User: The target is a Cu-Zn superoxide dismutase from Alphaproteobacteria.

Target sequence: MSRTIAIAAAALLAAPALAQDVPARAENATAAPGQPGFPERTATFMSVEGTPLGKATIAPLPHGVLFTLDLQGLPPESWLGFHIHETGECDTGTGFKSAGGHFSIAETEHGLMVEAGPHSGDMPNQYVGADGILRAQVFNTFVQLGGENASDLTGRALMLHSGPDDYVSQPAGDAGDRLACAVIE

Starting minibinder: MKKYSDDYGFLSATEIRKYLREEYGFSPEEIKEIMREFFKKVDPDKVDLEEAEEEMEELIKEVR

Structure prediction before any mutation:
Amino acid sequence: MSRTIAIAAAALLAAPALAQDVPARAENATAAPGQPGFPERTATFMSVEGTPLGKATIAPLPHGVLFTLDLQGLPPESWLGFHIHETGECDTGTGFKSAGGHFSIAETEHGLMVEAGPHSGDMPNQYVGADGILRAQVFNTFVQLGGENASDLTGRALMLHSGPDDYVSQPAGDAGDRLACAVIE
Amino acid sequence: MKKYSDDYGFLSATEIRKYLREEYGFSPEEIKEIMREFFKKVDPDKVDLEEAEEEMEELIKEVR
Repeated sequence: MSRTIAIAAAALLAAPALAQDVPARAENATAAPGQPGFPERTATFMSVEGTPLGKATIAPLPHGVLFTLDLQGLPPESWLGFHIHETGECDTGTGFKSAGGHFSIAETEHGLMVEAGPHSGDMPNQYVGADGILRAQVFNTFVQLGGENASDLTGRALMLHSGPDDYVSQPAGDAGDRLACAVIE
Repeated sequence: MKKYSDDYGFLSATEIRKYLREEYGFSPEEIKEIMREFFKKVDPDKVDLEEAEEEMEELIKEVR
């Protein structure tokens, strides 16, 4: 009669209590400055194979927009260029080239390190963890959501590239192929 | 003169769409399809305006 009893040490991680002791939002609170019910928008990222990779939320703030990225299935342990592109067309048949070049309010050069730049859509590189997950927030002060003006992101695209933006090479920072694309509706 | 480029000589999808609308009167749906076919052949991240102009002129002839 042989029964081996393996004792697995279970680490009980104390999950934090629900945020019930955080003051509840007032039920009448508005979502947007100056406009009741002005919502955040979401954009779904897809791969060049058409696979959904998760979502970005785009929050309109008094001095720009806040992107919140929650993506998966990306190349692990890599730095990826992250930009707004001029056209909200994520056509897999073109490898997302249908999104055009980087979005900019003024015609400028590419790059966060370039005096004649950056594009309004140029943003810092994003890091993908060992599990292929990208979670980040990015604040962009050049752009806004809504208002039907030159800085309005409605109808543009968010793009992740296969390699890092070098912040200086023209016209796109030598960031490699277009890896994932999301339309900002 | 700058129908396919911005002030820095880079390919501009915005300027191309404007050109197709203003010079040829294509509808938004026609422009979308033309631009899809165009970007199958032309990479906006690699500046070669002469090649881009040639490809677009061929596409326009195929539509017309």

Expert: All structures and binding changes here are computed predictions, not laboratory measurements.

User: Round 1 mutates the binder with D7->S, F10->H and A13->N. What happens?

Expert: This variant is predicted to bind far better and becomes the working design. In the binder's first loop, S7 keeps the backbone hydrogen bond to target E107, adds another hydrogen bond and removes a negative charge from beside that glutamate. F10 only rested against target Q170 and P171, whereas H10 lies against E109 and P171 and hydrogen-bonds to H119 and Q170.

In helix 1, N13 retains alanine's contacts with target E86 and adds hydrogen bonds to T87 and the S98 backbone, though binder T14 loses its bonds to E86. Less repulsion and more polar partners plausibly explain the gain, but no single mutation can take the credit.

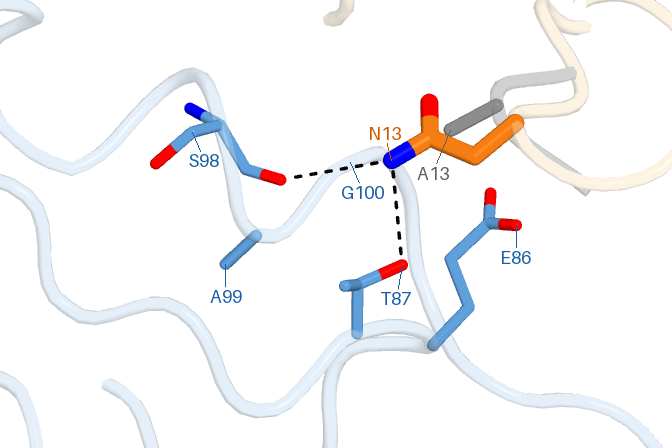
A13->N near target E86, T87 and S98, with the old side chain gray, the new one orange and target residues blue. These views use one predicted model apiece and draw its polar contacts as dashes; the text goes by what most predictions agree on, which may be fewer bonds.

User: Round 2 tries Y8->F, L11->M and N13->Q. How does that compare?

Expert: Predicted binding is far worse, so all three are dropped. Y8 lay along target E107, T108 and E109, L11 grazed E86, and N13 made several hydrogen bonds. The variant cannot be placed reliably on the target, leaving its contacts unknown. A longer glutamine might overshoot asparagine's partners, but the other mutations could also be responsible.

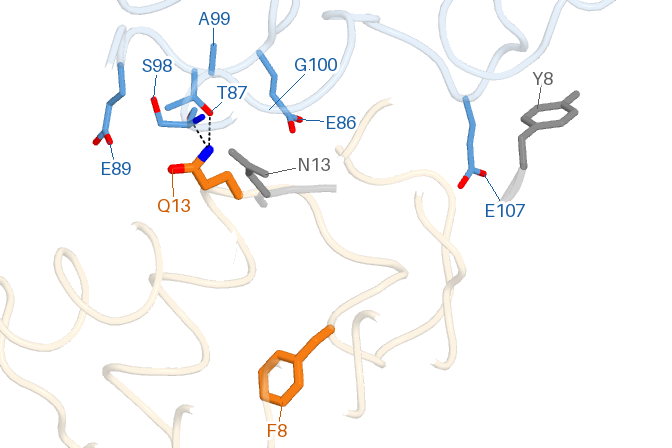
N13->Q and Y8->F, with target E86, T87, S98 and E107.

User: What about D6->N in round 3?

Expert: It is predicted to bind about the same, and D6 stays. Both side chains rest against target E107 from the binder's first loop, suggesting that the charge here matters little. Binder T14 and R17 pick up hydrogen bonds to target E86 and T87, without a clear benefit.

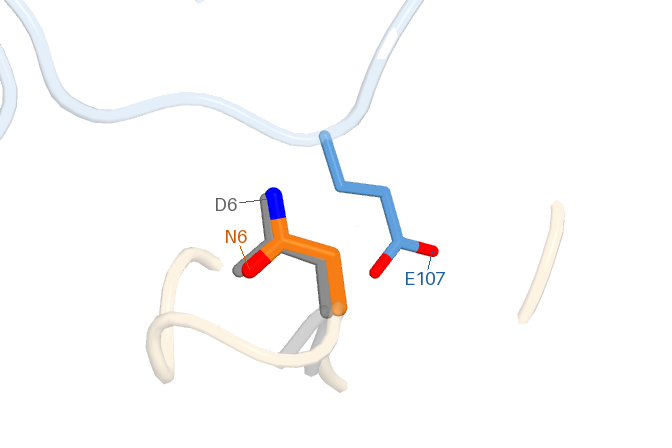
D6->N beside target E107.

User: And D6->S in round 4?

Expert: That one is predicted to bind worse and is not kept. Serine still touches target E107, while binder P44 loses contact with target G100 and binder R36 gains contact with D91. Since asparagine is tolerated, serine's smaller size is a likelier cause than the lost charge, though the contacts don't settle it.

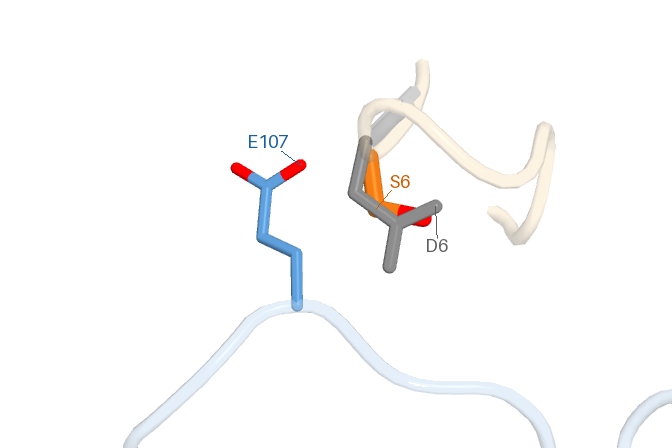
D6->S next to target E107.

User: Round 5 combines D6->K, F39->N and D45->S. What is the result?

Expert: The combination is predicted to bind far worse and is discarded. No dependable binding arrangement emerges, so only the old contacts are known. D6 touched target E107, the F39 ring in helix 2 lay against T94, K97 and S98, and D45, in the following loop, formed a salt bridge with R178. Giving up both a ring and a charge pair could be costly, but the effects can't be separated.

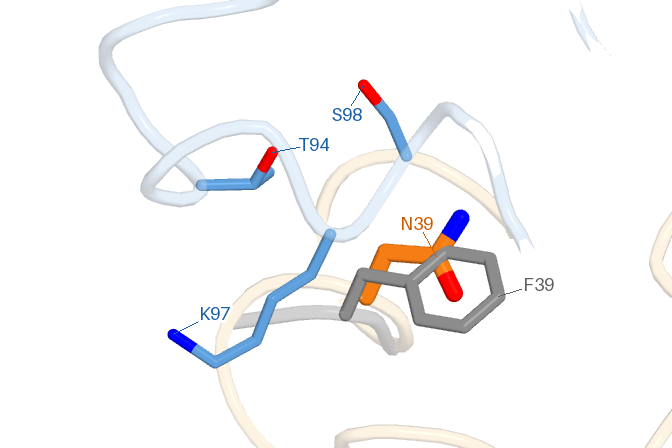
F39->N laid onto the earlier design's pose, with target T94, K97 and S98.

User: Round 6 makes F39->Y. How does it fare?

Expert: Tyrosine is predicted to bind better, and Y39 joins the working design. It covers the same target residues as phenylalanine, T94, K97 and S98, and binder R36 gains contact with target D91. A ring with a hydroxyl may suit this polar patch, although no new hydrogen bond appears to confirm that.

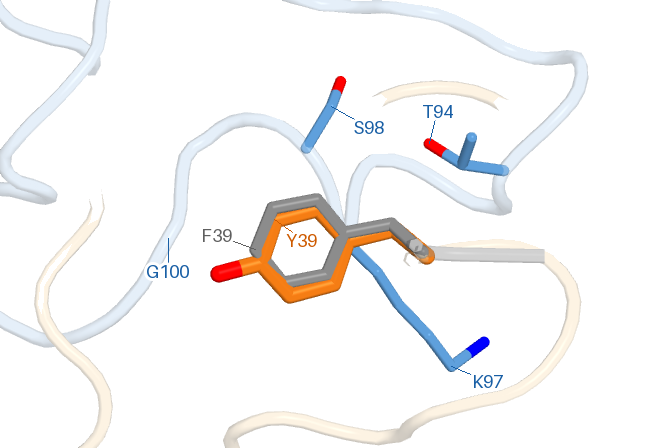
F39->Y against target T94, K97 and S98.

User: What does D45->E do in round 7?

Expert: The design is predicted to bind worse, so D45 remains. Glutamate preserves both the contact with target A172 and the salt bridge with R178, but binder H10 loses its hydrogen bond to target H119. The extra methylene may shift the binder slightly. Keeping the charge is apparently not enough.

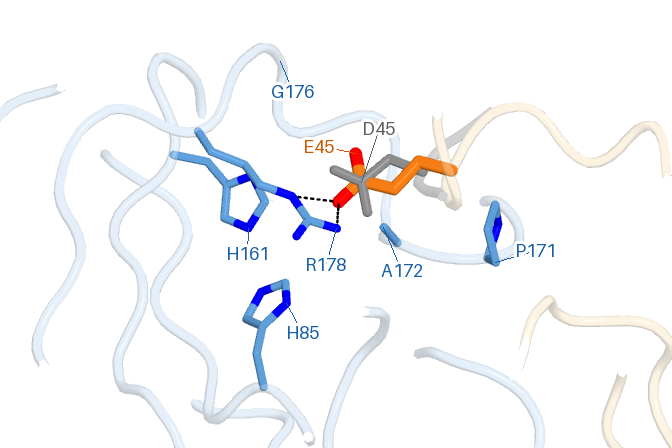
D45->E near target A172 and R178.

User: Round 8 tests R36->N. What follows?

Expert: Far worse binding is predicted, and the mutation is left behind. From helix 2, R36 lay against target D91 and formed a salt bridge with it. The short, neutral asparagine touches only T94, so losing all contact with D91 is the likely cost.

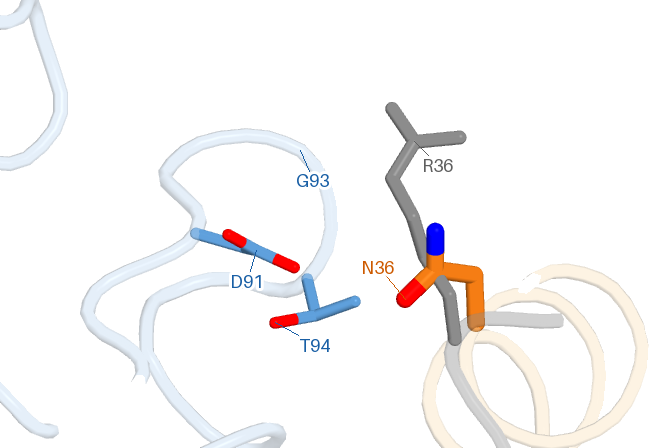
R36->N with target D91, G93 and T94.

User: And M35->R in round 9?

Expert: With arginine there, the binder is predicted to bind better, and R35 enters the working design. M35, in helix 2, had no consistent contact with the target. R35 forms a salt bridge with target E89 and a hydrogen bond to the S98 backbone. Its long, positive side chain can serve both an acid and a backbone carbonyl, which probably explains the gain.

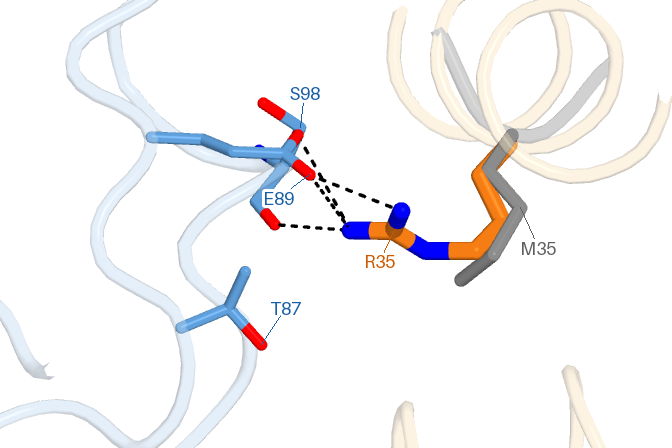
M35->R near target T87, E89 and S98.

User: Round 10 tries R36->Y. How does that go?

Expert: Predicted binding is essentially unchanged, so R36 stays. Tyrosine gives up the salt bridge with target D91 but spreads across D91, G93 and T94, and that broader contact may compensate. Taken with the asparagine result, this suggests position 36 needs a side chain large enough to reach D91, charged or not.

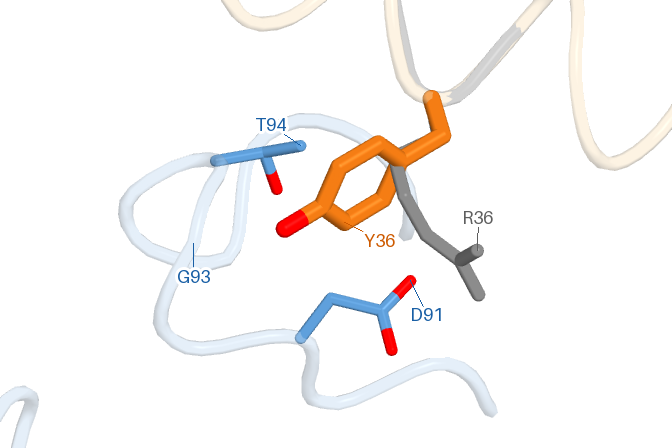
R36->Y alongside target D91, G93 and T94.

User: Round 11 brings K32->R, R35->Q and D45->N. What is the outcome?

Expert: Together they are predicted to bind far worse, and none is kept. In helix 2, R32 forms a salt bridge with target E89, which K32 only brushed, and binder R36 also pairs with E89. But Q35 has no lasting target contact, and N45 trades target A172 and the R178 salt bridge for a touch on P171. Binder H10 also loses both hydrogen bonds and its contact with target E109. New bridges to E89 seem unable to offset such widespread losses.

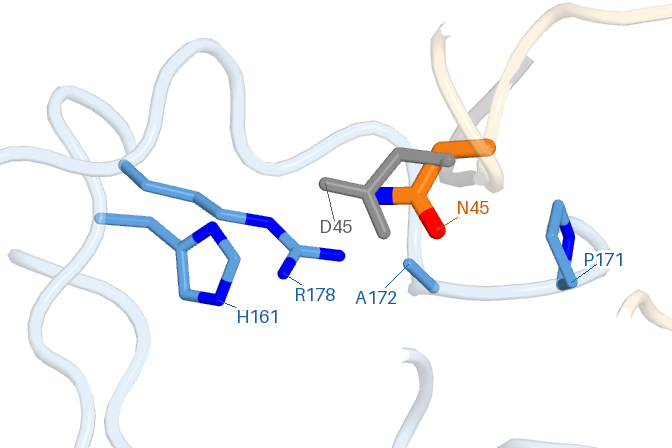
D45->N with target P171, A172 and R178.

User: What about D6->H, S7->K and R35->K in round 12?

Expert: This set is predicted to bind far worse and is set aside. H6 stays against target E107 and adds a hydrogen bond to the T108 backbone. K7 keeps only the backbone bond to E107, forming no salt bridge despite its charge. K35 still pairs with target E89 but loses the S98 backbone bond, and binder R17 loses its bond to T87. The blame can't be assigned, but lysine reproduces only part of what serine and arginine did.

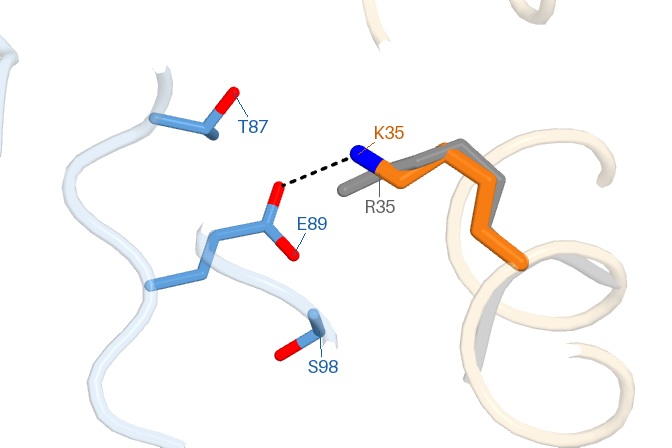
R35->K near target T87, E89 and S98.

User: Round 13 makes Y39->M. What happens?

Expert: Methionine is predicted to bind far worse, so Y39 stays. It touches the same target residues, T94, K97 and S98, while binder R17 loses its hydrogen bond to T87. Those contacts hardly explain so large a drop. Since phenylalanine and tyrosine both fare better in their comparisons, a flat, rigid ring probably fits this patch better than a flexible chain.

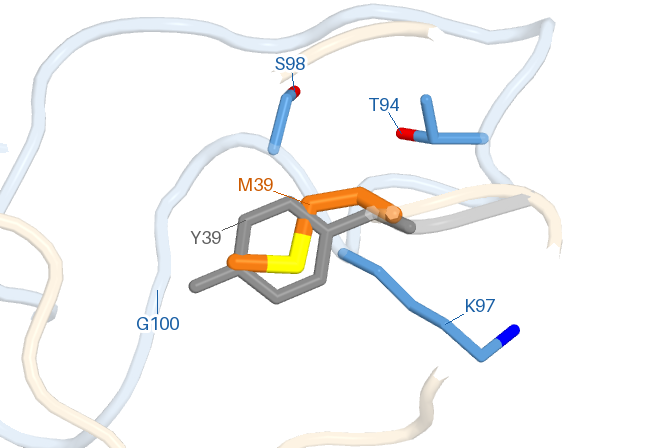
Y39->M against target T94, K97 and S98.

User: Round 14 changes the first loop with Y8->K, L11->I and S12->L. How does it do?

Expert: It is predicted to bind about as well as the working design, which stays as it is. K8 lies along target E107, T108 and E109 as tyrosine did, and I11, like leucine, only skims G101. L12 fits against target E86 and G101, where serine just grazed E86. Binder H10 gains contact with target H119, and T14 a hydrogen bond to E86. The added contacts bring no net advantage.

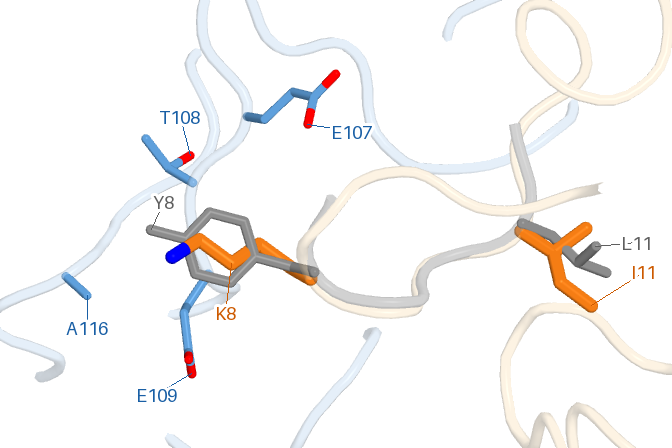
Y8->K and L11->I, with target E107, T108 and E109.

User: And S12->P in round 15?

Expert: The prediction is far worse binding, and S12 is retained. Neither residue does more than brush target E86, but binder H10 loses its hydrogen bond to target Q170. Proline restricts the backbone and has no amide hydrogen, so it may distort the loop just before helix 1. That would fit with leucine being tolerated here in round 14.

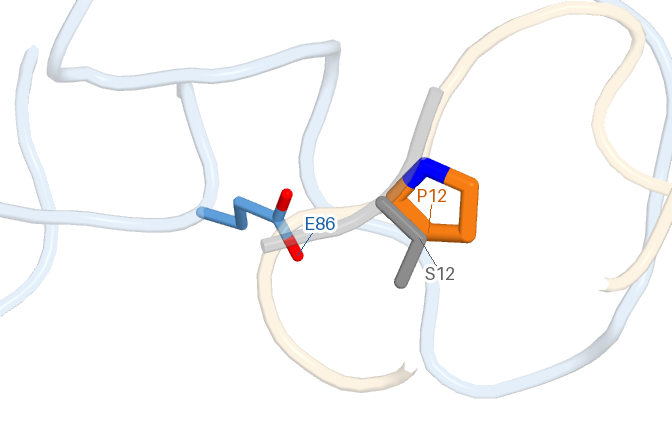
S12->P beside target E86.

User: Round 16 combines D6->N, Y8->K and T14->E. What is the effect?

Expert: Predicted binding hardly moves, and the mutations are not carried forward. N6 still touches target E107, and K8 again covers E107 to E109, suggesting that position 8 can do without a ring. In helix 1, E14 sits at the fringe of target E86, as threonine did, perhaps too loosely for the like charges to matter.

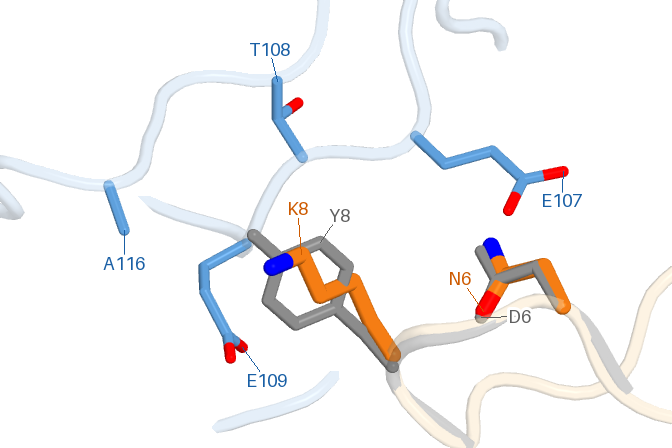
Y8->K and D6->N near target E107, T108 and E109.

User: What does K46->R do in round 17?

Expert: It is predicted to bind much the same, so K46 remains. The lysine, in the loop after helix 2, had no regular target contact, and arginine only just reaches target G176. Exchanging one positive residue for another at the rim probably changes little.

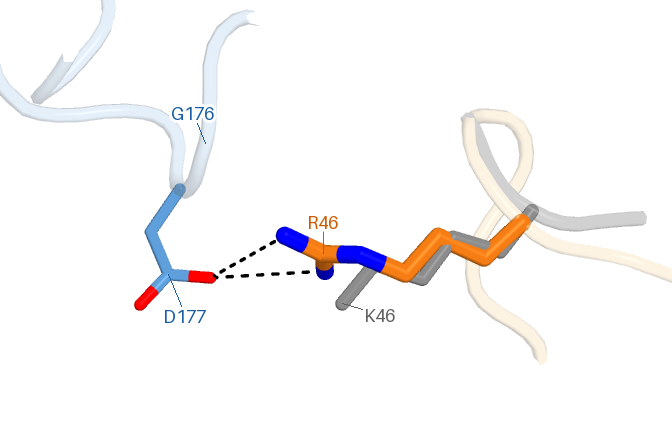
K46->R near target G176 and D177.

User: Round 18 tries Y8->N, R36->Y and P44->Q. How does it compare?

Expert: This variant is predicted to bind far worse and is not adopted. Y8 lay along target E107 to E109, R36 paired with D91, and P44 rested on K97, but the new contacts are unknown because the modelled placement is too uncertain. R36->Y alone made little difference, so suspicion falls on the shorter side chain at 8, the loss of proline's stiffness at 44, or the combination.

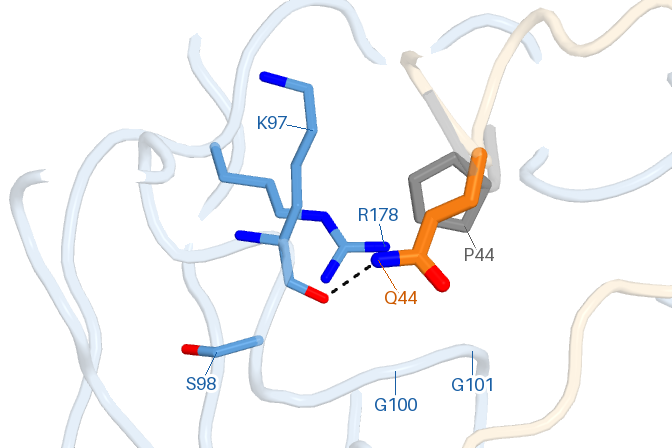
P44->Q with target K97, S98 and G100.

User: Which design comes out best overall?

Expert: The working design from round 9, carrying D7->S, F10->H, A13->N, M35->R and F39->Y. It is predicted to bind far better than the start, with a confidently modelled interface.

Final sequence: MKKYSDSYGHLSNTEIRKYLREEYGFSPEEIKEIRREFYKKVDPDKVDLEEAEEEMEELIKEVR

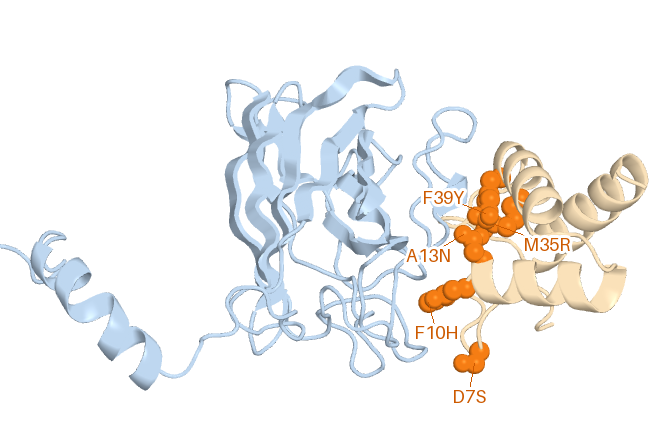
The final complex, with the target pale blue, the binder pale orange and side chains that differ from the start as orange spheres.

User: What does this target want from a binder?

Expert: The predictions favor hydrogen-bonding side chains and well-placed charges on this polar, largely acidic surface. Binder S7 bonds to target E107, H10 to H119 and Q170, and N13 to T87 and the S98 backbone, though their benefit is seen only as a group.

In helix 2, they favor arginine at 35, reaching target E89 and S98, a large residue such as arginine or tyrosine at 36 against D91, and an aromatic ring at 39, preferably tyrosine, over T94, K97 and S98. At binder position 45, aspartate is the preferred partner for target R178.

There appears to be room for asparagine at binder position 6, lysine at 8 and arginine at 46. The predictions argue against serine at 6, proline at 12, asparagine at 36, methionine at 39 and glutamate at 45, even where the replacement touches the same target residues.